The target is a bacterial recombinase: MCSNRYKVKGEKGFQNKHIDDRVLYQTFINTFNVIIENKDYFMEKWKDGLKNEDVLVRYKSNQFIKIIEKAEAIKKFDVNLFLKLIEKLTVFEGEKIIVSLLDGTEIEVVIE

The starting nanobody, numbered sequentially along its chain: EVQLVESGGGLVQAGGSLRLSCVASGITPGMLYAAWYRQPPGNERDWVATIRNQVLIYADSVKGRFTVSRDNAKNTLYLQMNSLEPEDTATYYCWDKPRKIWGQGTLVTVSS

Predicted starting complex, target first:
């Protein structure tokens, strides 16, 4: 399921390469937990999103507020949570992964 | 015992660049959950960026202009600041979240 939600970008555009699902799972877990650890920042961002001119941004902002306000850190991958928050992951091999949320937010994860 | 020492601050013209360093001593491994903050003259300390579990998040005011990186072998956290504006004038602090330790700060002044 999550393998449909990532793309690998190379020098000439997107590549048809398979990424280990465990990398994708851990990337989501880390990203979600950073959102939770910085909940005030993200909640303020999404509360501002409730005033956006775009009805879809308002809707997603409201959904994210409901999900995050009572959420706690996770230790294992939760597919339902992933599907509610994540649009896609864009993998730049050897450099980074960009996690795109459904509200348009992008979060960078460095590859070390 | 742990100390954080920032360096790299100084006077720079608008549009210029600076790289700040934060060296952690007394820690191995280094700064795994860390942040940059800044305090403009006469104002409160504002969050700039966080790194946690390879995830990077940035305040909206610096996103695209500032980049956090780290060198684990040197226990050093970096803040690359590009396209500096006078509003970026502040004392910049690094913060080690698990140990709740601030550095002493390094002054950045951006002139017109």
């Amino acid at each position: 399921m999550c393998s449909n939600r990532y793309k690998v970008k190379g020098e000439k555009g997107f590549q048809n390469k398979h990424i280990d699902d465990r990398v994708l799972y851990q990337t989501f877990i880390n990203t979600f937990n950073v959102i939770i650890e910085n909940k005030d920042y993200f909640m303020e961002k999404w509360k501002d999103g409730l005033k956006n001119e775009d009805v879809l941004v308002r809707y997603k902002s409201n959904q994210f507020i409901k999900i995050i306000e009572k959420a706690e850190a996770i230790k294992k991958f939760d597919v339902n949570l992933f599907l509610k928050l994540i649009e896609k992951l864009t993998v730049f091999e050897g450099e980074k992964i960009i996690v795109s949320l459904l509200d348009g937010t992008e979060i960078e994860v460095v590859i070390e | 015992e742990v100390q954080l020492v920032e360096s790299g601050g100084g006077l720079v013209q608008a549009g210029g660049s600076l790289r700040l360093s934060c060296v952690a001593s007394g820690i191995t491994p280094g700064m795994l959950y860390a942040a940059w903050y800044r305090q403009p003259p006469g104002n409160e300390r504002d969050w700039v960026a966080t790194i946690r579990n390879q995830v990077l998040i940035y305040a909206d005011s610096v996103k695209g202009r500032f980049t956090v990186s780290r060198d684990n072998a040197k226990n050093t956290l970096y803040l690359q600041m590009n396209s500096l504006e006078p509003e970026d004038t502040a004392t910049y602090y690094c913060w080690d979240k698990p140990r709740k330790i601030w550095g002493q700060g390094t002054l950045v002044t951006v002139s017109s």

All the complexes described here were computed, and every binding outcome is a prediction drawn from them, not a measurement.

## Round 1

Under the binder changes tyrosine 33 to tryptophan, arginine 52 to leucine and glutamine 54 to asparagine, predicted affinity fell. In CDR1, Trp33 settled against target Glu37, and in CDR2, Asn54 added a hydrogen bond to the target's Val110 backbone. Leu52 still touched target Val34 but gave up arginine's salt bridge to Glu37, which may have outweighed those gains. The starting design remained the parent sequence.

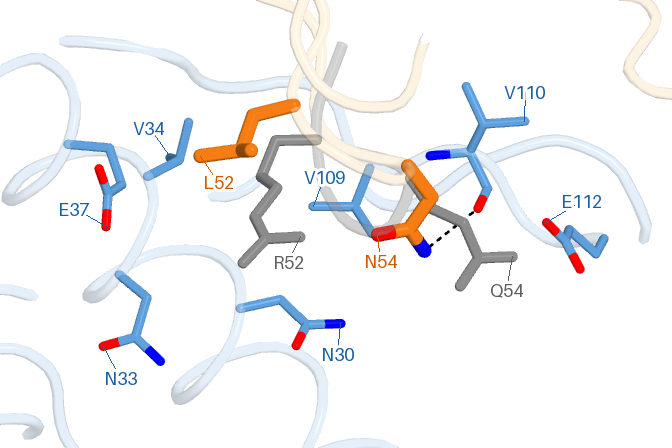
Arginine 52 to leucine and glutamine 54 to asparagine near target Val34, Glu37 and Val110, with old side chains gray, new ones orange and target residues blue. Here and below, any dashes link polar atoms that lie close in one sampled model; the discussion ignores those that don't recur across predictions.

## Round 2

With arginine 52 to tryptophan, glutamine 54 to asparagine and lysine 97 to isoleucine in place, the binder was predicted to bind better. The salt bridge went again, but Trp52 spread across the target helix at Asn30, Asn33, Val34 and Glu37, plausibly compensating as leucine could not. Ile97 in CDR3 reached target Glu37, where lysine had found no lasting contact, and Asn54 repeated its extra hydrogen bond. Together, the three changes formed the new parent sequence.

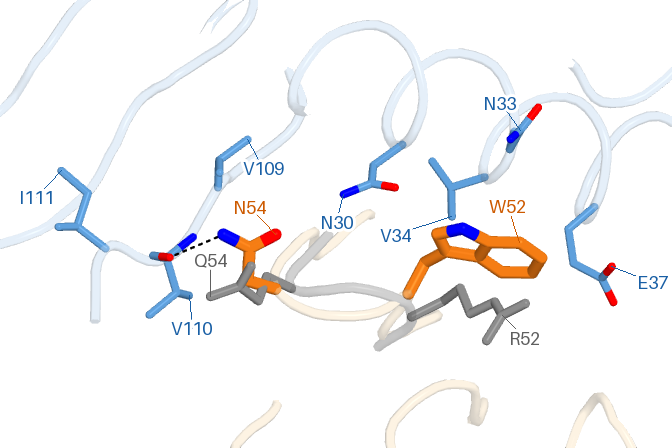
Arginine 52 to tryptophan and glutamine 54 to asparagine, with target Asn30, Val34, Glu37 and Val110.

## Round 3

Changing asparagine 53 to glutamate, asparagine 54 to serine and isoleucine 57 to phenylalanine appeared to compromise modelled binding severely. Phe57 reached further, to target Tyr41 and Thr105, but binder Ala59 left Tyr41 and binder Asp60 lost its salt bridge to target Lys45. The ring may have pried that end of the interface apart. Ser54 also lacked asparagine's extra hydrogen bond.

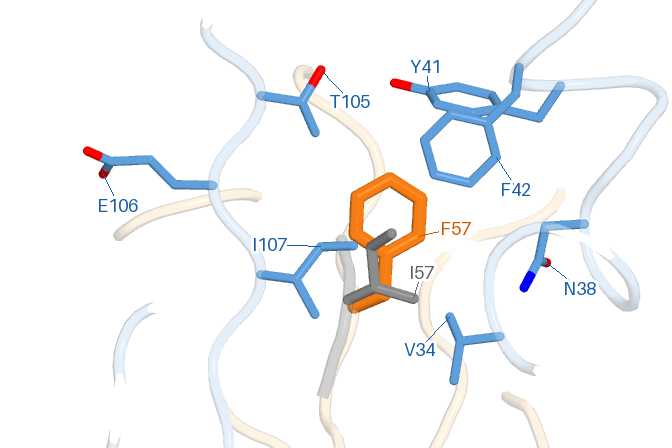
Isoleucine 57 to phenylalanine among target Val34, Tyr41, Phe42 and Ile107.

## Round 4

Valine 55 to proline, evaluated alone, gave far weaker predicted binding than the parent sequence. Valine had rested against target Asn30 and Val109, while the variant could not be placed reliably. Proline's constrained backbone probably suited this stretch poorly, since both neighbours paired with a target strand.

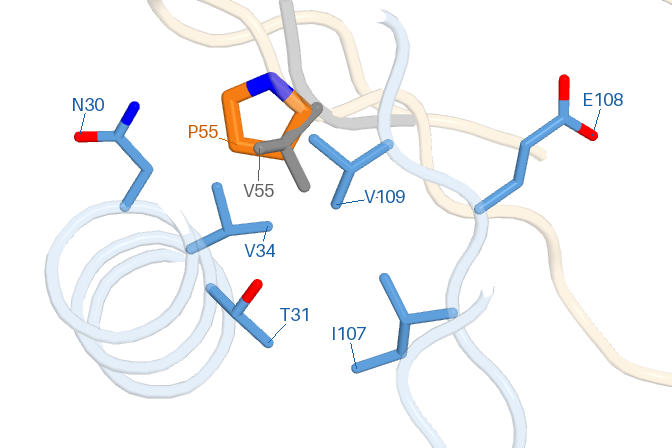
Valine 55 to proline near target Asn30, Val34 and Val109.

## Round 5

Given threonine 50 to tyrosine, asparagine 54 to histidine and isoleucine 57 to methionine, the binder was expected to bind far worse. No dependable complex emerged. Thr50 had touched target Val34 and hydrogen-bonded to Asn38, so crowding by tyrosine was one possible cause.

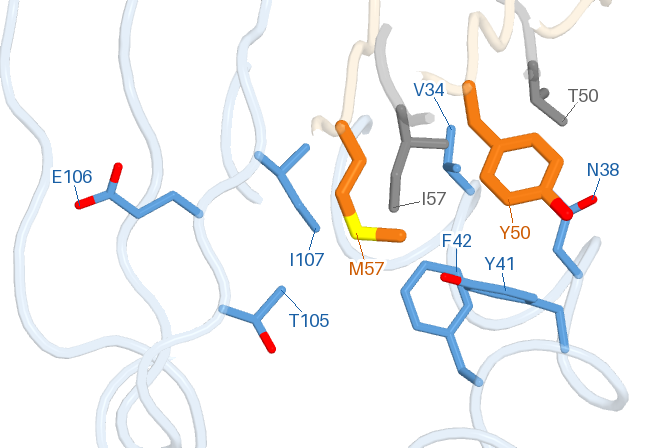
Threonine 50 to tyrosine and isoleucine 57 to methionine, with target Val34, Asn38 and Phe42.

## Round 6

Under asparagine 53 to glycine, computed affinity rose. Both residues merely grazed target Asn30, and the differences lay next door. Binder Asn54 traded its side-chain bond to target Val110 for hydrogen bonds to Thr27 and Asn30, while binder Val55 left target Val109 and gained Val34. Glycine's flexibility probably let the turn settle toward the helix. This became the parent sequence.

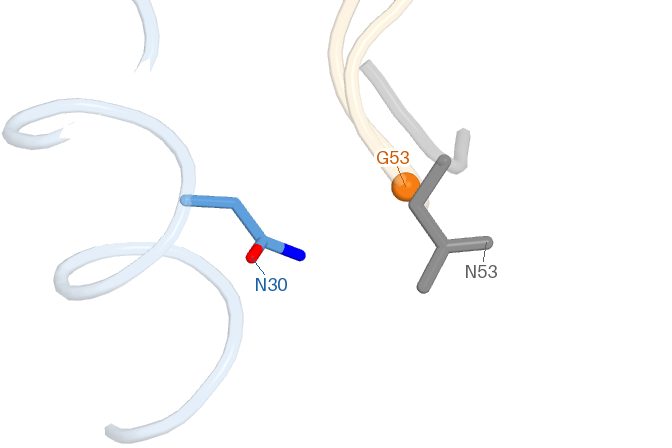
Asparagine 53 to glycine beside target Asn30.

## Round 7

With asparagine 54 to valine, leucine 56 to tryptophan and tryptophan 95 to tyrosine, predicted binding was much poorer. The binder's placement was too uncertain to read contacts, although valine could not have supplied Asn54's side-chain hydrogen bonds to target Thr27 and Asn30.

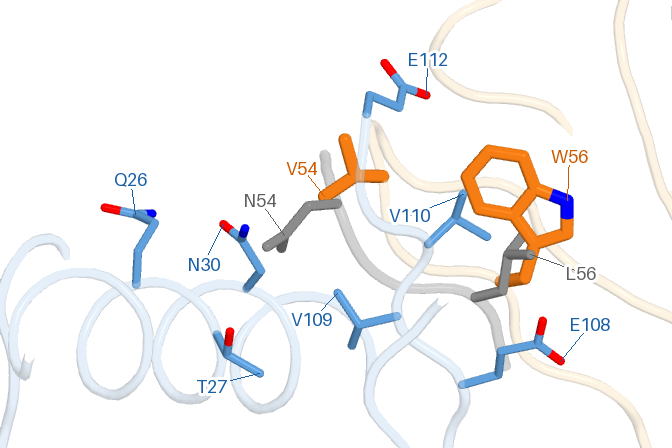
Asparagine 54 to valine and leucine 56 to tryptophan near target Thr27, Asn30 and Val110.

## Round 8

Asparagine 54 to glutamine, leucine 56 to arginine and isoleucine 97 to valine appeared to weaken modelled binding greatly. Gln54 bonded to the target's Val110 backbone instead of Thr27 and Asn30, perhaps because its amide sat too far out. Arg56 kept the backbone pairing with target Glu108 but lost leucine's packing against it.

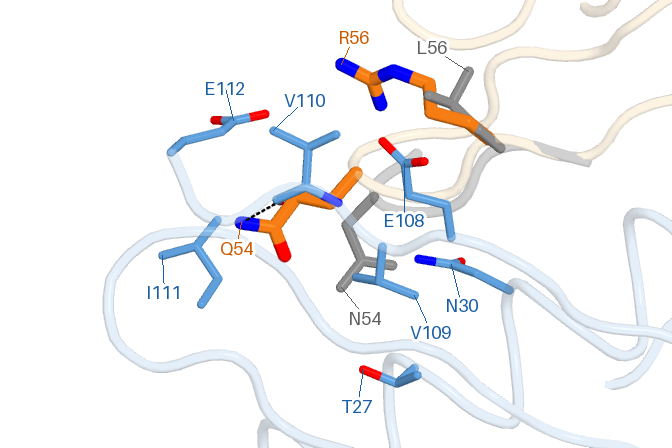
Asparagine 54 to glutamine and leucine 56 to arginine, with target Asn30, Glu108 and Val110.

## Round 9

The variant with tryptophan 52 to asparagine, isoleucine 97 to glycine and lysine 100 to aspartate was predicted to bind far more weakly than the parent sequence. It found no convincing orientation. Lys100 had made no stable contact, so the likelier cause was stripping Trp52 and Ile97 from the helix around target Glu37.

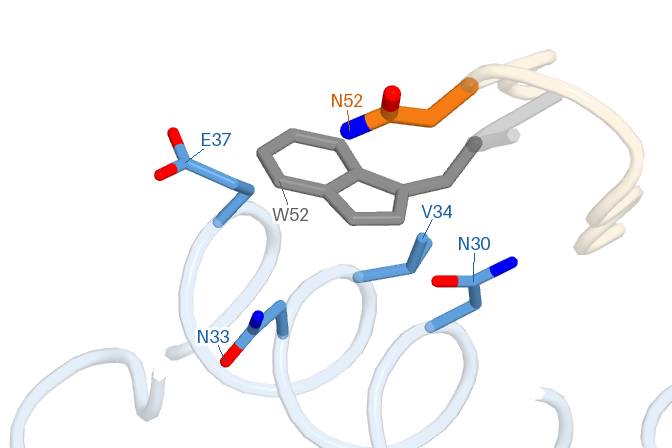
Tryptophan 52 to asparagine beside target Asn30, Asn33, Val34 and Glu37.

## Round 10

Given asparagine 54 to tryptophan, leucine 56 to glutamine and isoleucine 97 to phenylalanine, the binder was expected to fare much worse. Trp54 found target Gln26 and Ile111, and Gln56 bonded to target Glu112, but their backbone hydrogen bonds to Val110 and Glu108 disappeared. The new contacts apparently could not replace strand pairing.

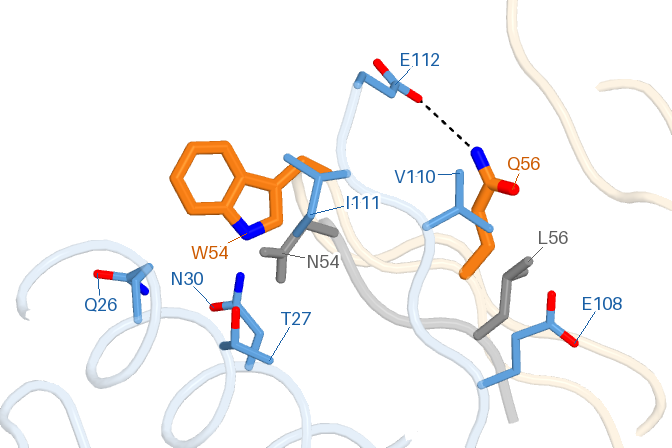
Asparagine 54 to tryptophan and leucine 56 to glutamine near target Gln26, Ile111 and Glu112.

## Round 11

Under valine 55 to tyrosine, isoleucine 57 to leucine and tryptophan 95 to aspartate, predicted affinity dropped steeply. No trustworthy complex was obtained. Binder Val55 and Ile57 had both lain against target Val34 and Ile107, between helix and strand, where tyrosine may have been too bulky.

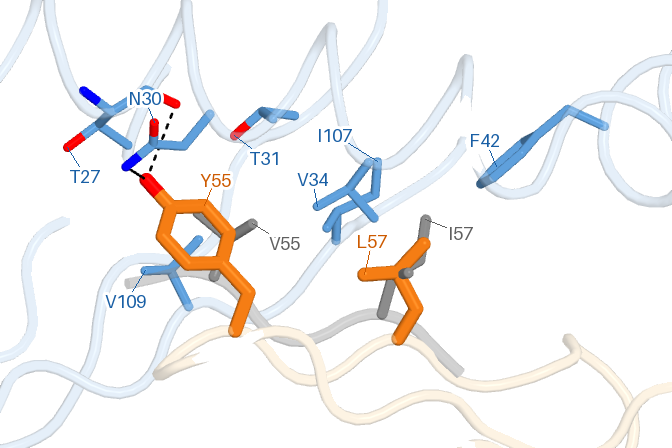
Valine 55 to tyrosine and isoleucine 57 to leucine among target Val34, Phe42 and Ile107.

## Round 12

With tryptophan 52 to glutamine, leucine 56 to isoleucine and isoleucine 97 to lysine in place, computed binding was far worse. Ile56 preserved leucine's contacts. However, Gln52 no longer covered target Asn30 and Asn33, Lys97 only brushed target Glu37, and the binder's framework Trp47 lost target Asn38 and Phe42. That suggested a loosened hold on the helical surface.

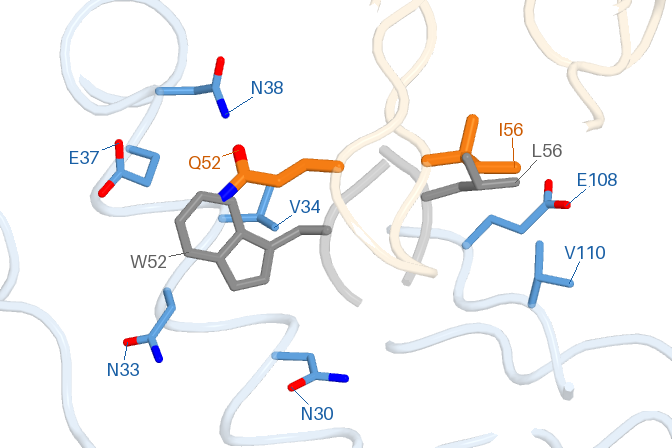
Tryptophan 52 to glutamine and leucine 56 to isoleucine, with target Val34, Glu37 and Glu108.

## Round 13

Tryptophan 52 to tyrosine, leucine 56 to lysine and isoleucine 97 to arginine appeared to reduce modelled binding. Tyr52 retained much of the helix contact but missed target Glu37. Lys56 formed a salt bridge with target Glu112, and its backbone switched from Glu108 to Val110, displacing binder Asn54. This slipped register may have cost more than the salt bridge returned.

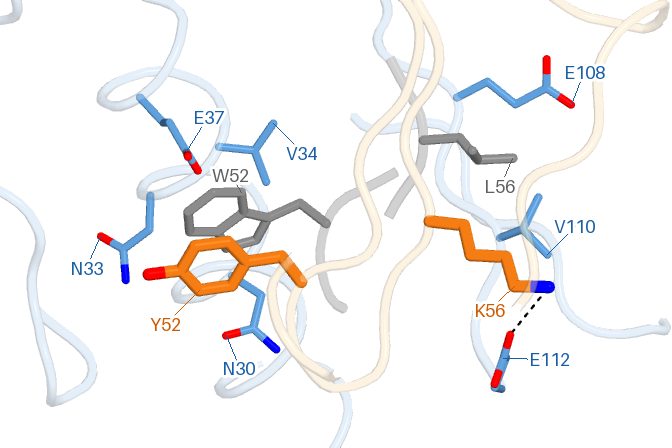
Tryptophan 52 to tyrosine and leucine 56 to lysine near target Asn30, Val110 and Glu112.

## Round 14

Glycine 53 to glutamate, tested alone, gave weaker predicted binding than the parent sequence. Glu53 hydrogen-bonded to target Asn30, yet binder Asn54 lost target Thr27 and Asn30, and binder Val55 lost target Val34. This largely reversed round 6, suggesting that the turn's shape mattered more than direct contact here.

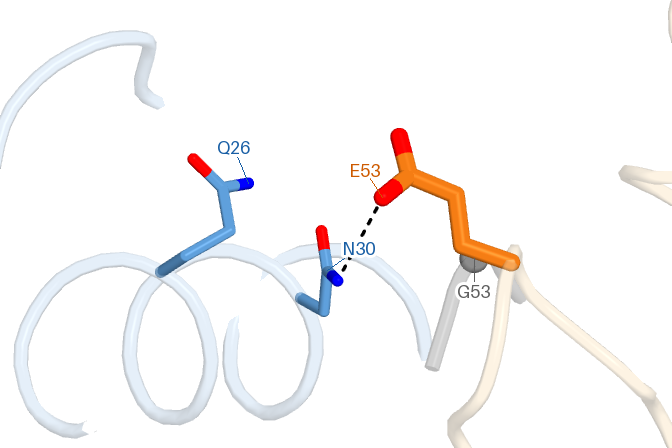
Glycine 53 to glutamate beside target Gln26 and Asn30.

## Round 15

Given valine 55 to tyrosine, alanine 59 to lysine and tryptophan 95 to aspartate, the binder was expected to bind much less well. Ala59 had sat against target Tyr41, but the variant's contacts could not be established. Tyr55 and Asp95 recurred from round 11, casting suspicion on that pair without separating them.

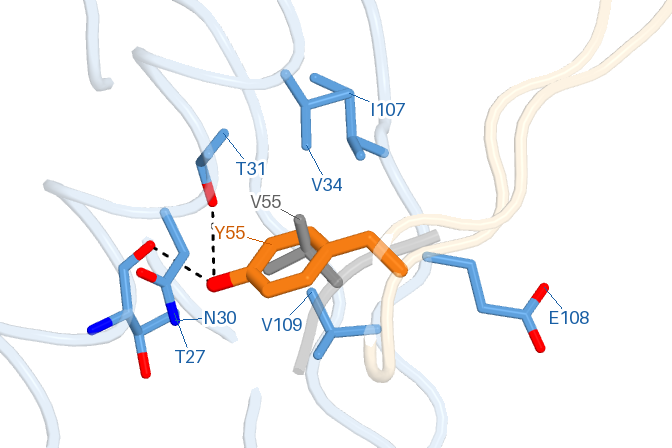
Valine 55 to tyrosine near target Asn30, Val34 and Ile107.

## Round 16

Under leucine 56 to isoleucine, isoleucine 57 to alanine and proline 98 to serine, predicted affinity increased. Ile56 kept the contacts with target Glu108 and Val110. Ala57 retained target Val34 but gave up Phe42 and Ile107, and position 98 still made no consistent contact. The contacts did not explain the gain, though isoleucine's preference for strands may have helped. All three changes entered the parent sequence.

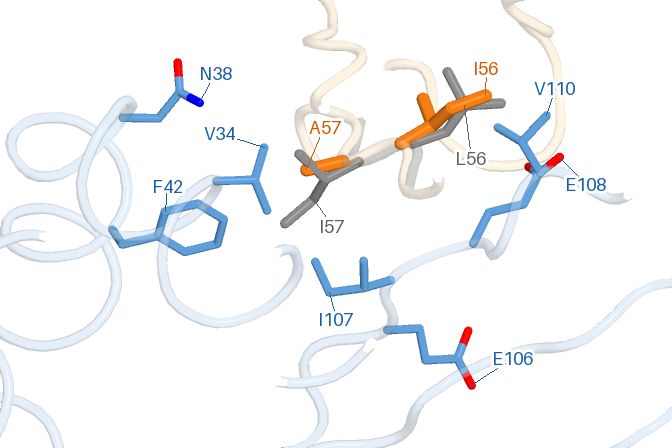
Leucine 56 to isoleucine and isoleucine 57 to alanine, with target Val34, Phe42, Glu108 and Val110.

## Round 17

With threonine 50 to valine, asparagine 54 to glutamate and alanine 59 to proline, modelled binding was far poorer. No reliable arrangement showed why. Valine lacked threonine's hydroxyl for bonding to target Asn38, glutamate replaced a well-connected amide, and proline restricted the backbone, so any could have contributed.

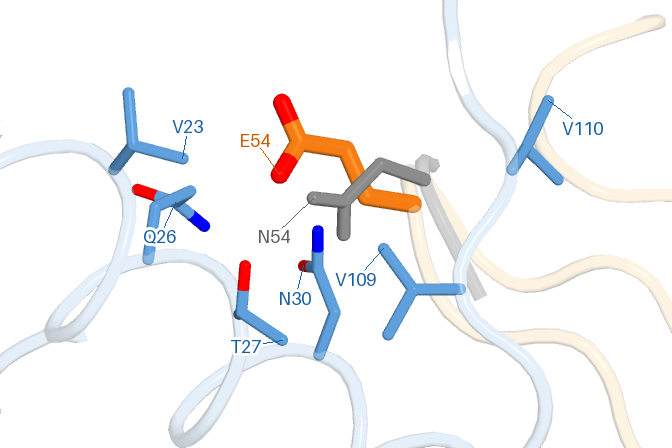
Asparagine 54 to glutamate, laid onto the earlier design's pose near target Thr27, Asn30 and Val110.

## Round 18

Threonine 50 to leucine, on its own, appeared to impair predicted binding badly. Although the complex was left undefined, this isolated position 50 as sensitive. Leucine was larger and had no hydroxyl, so it probably could not both fit against target Val34 and satisfy Asn38.

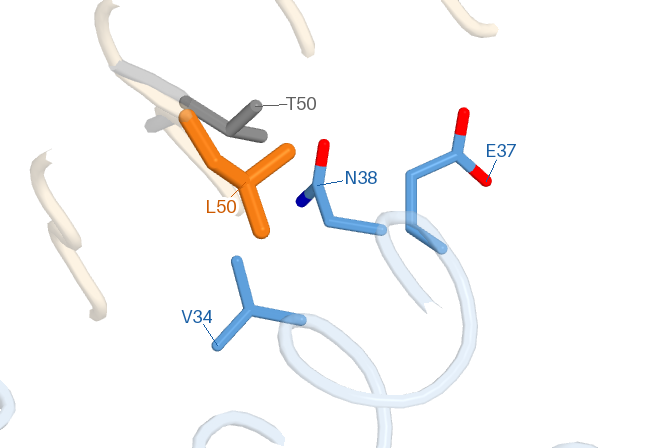
Threonine 50 to leucine, laid onto the earlier design's pose beside target Val34 and Asn38.

## Round 19

The variant with asparagine 54 to leucine, tyrosine 58 to phenylalanine and alanine 59 to leucine was predicted to bind far more weakly than the parent sequence. Its position on the target was uncertain. Leu54 could not reproduce the hydrogen bonds to target Thr27 and Asn30, and Leu59 may have crowded target Tyr41.

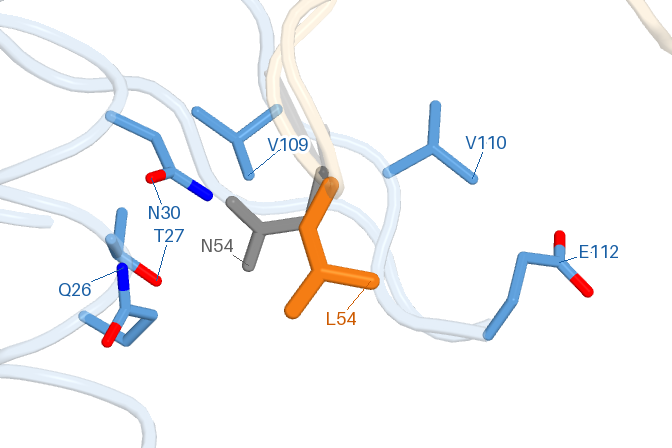
Asparagine 54 to leucine near target Thr27, Asn30 and Val110.

## What the predictions favored

The best design came from round 16, with a confidently modelled interface and far better predicted binding than the start: EVQLVESGGGLVQAGGSLRLSCVASGITPGMLYAAWYRQPPGNERDWVATIWGNVIAYADSVKGRFTVSRDNAKNTLYLQMNSLEPEDTATYYCWDISRKIWGQGTLVTVSS

It carried arginine 52 to tryptophan, asparagine 53 to glycine, glutamine 54 to asparagine, leucine 56 to isoleucine, isoleucine 57 to alanine, lysine 97 to isoleucine and proline 98 to serine.

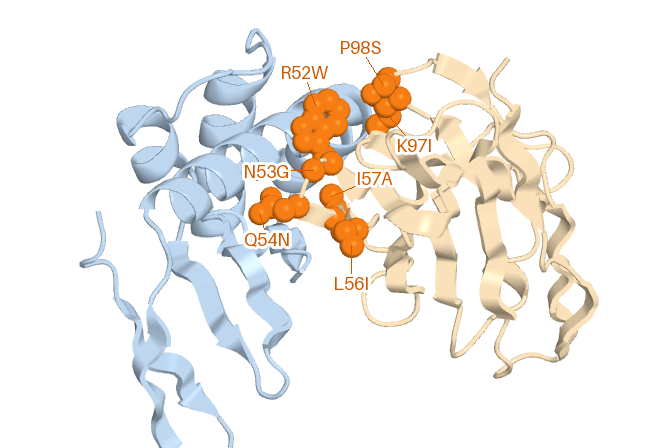
The final complex, with the target pale blue, the binder pale orange and side chains differing from the start as orange spheres.

The predictions favored a CDR2 that gripped the target's helix and strand together. On the helix, that meant a broad aromatic at binder position 52, a small hydroxyl-bearing residue at 50 for target Asn38, and Ile97 from CDR3 against target Glu37. The binder's framework contributed Trp47 against target Asn38, Tyr41 and Phe42, and Asp60 opposite target Lys45.

Along the strand, the backbones of binder Asn54 and Ile56 paired with target Val110 and Glu108, while glycine at 53 apparently freed Asn54's short amide to reach target Thr27 and Asn30. Compact nonpolar binder residues, Val55, Ala57 and Ala59, completed the surface.

Single changes argued against glutamate at 53, proline at 55 and leucine at 50. Less directly, since they came in combinations, the predictions also disfavored smaller residues in place of Trp52, replacement of Asn54, aromatics at 55 or 57, and long polar side chains at 56.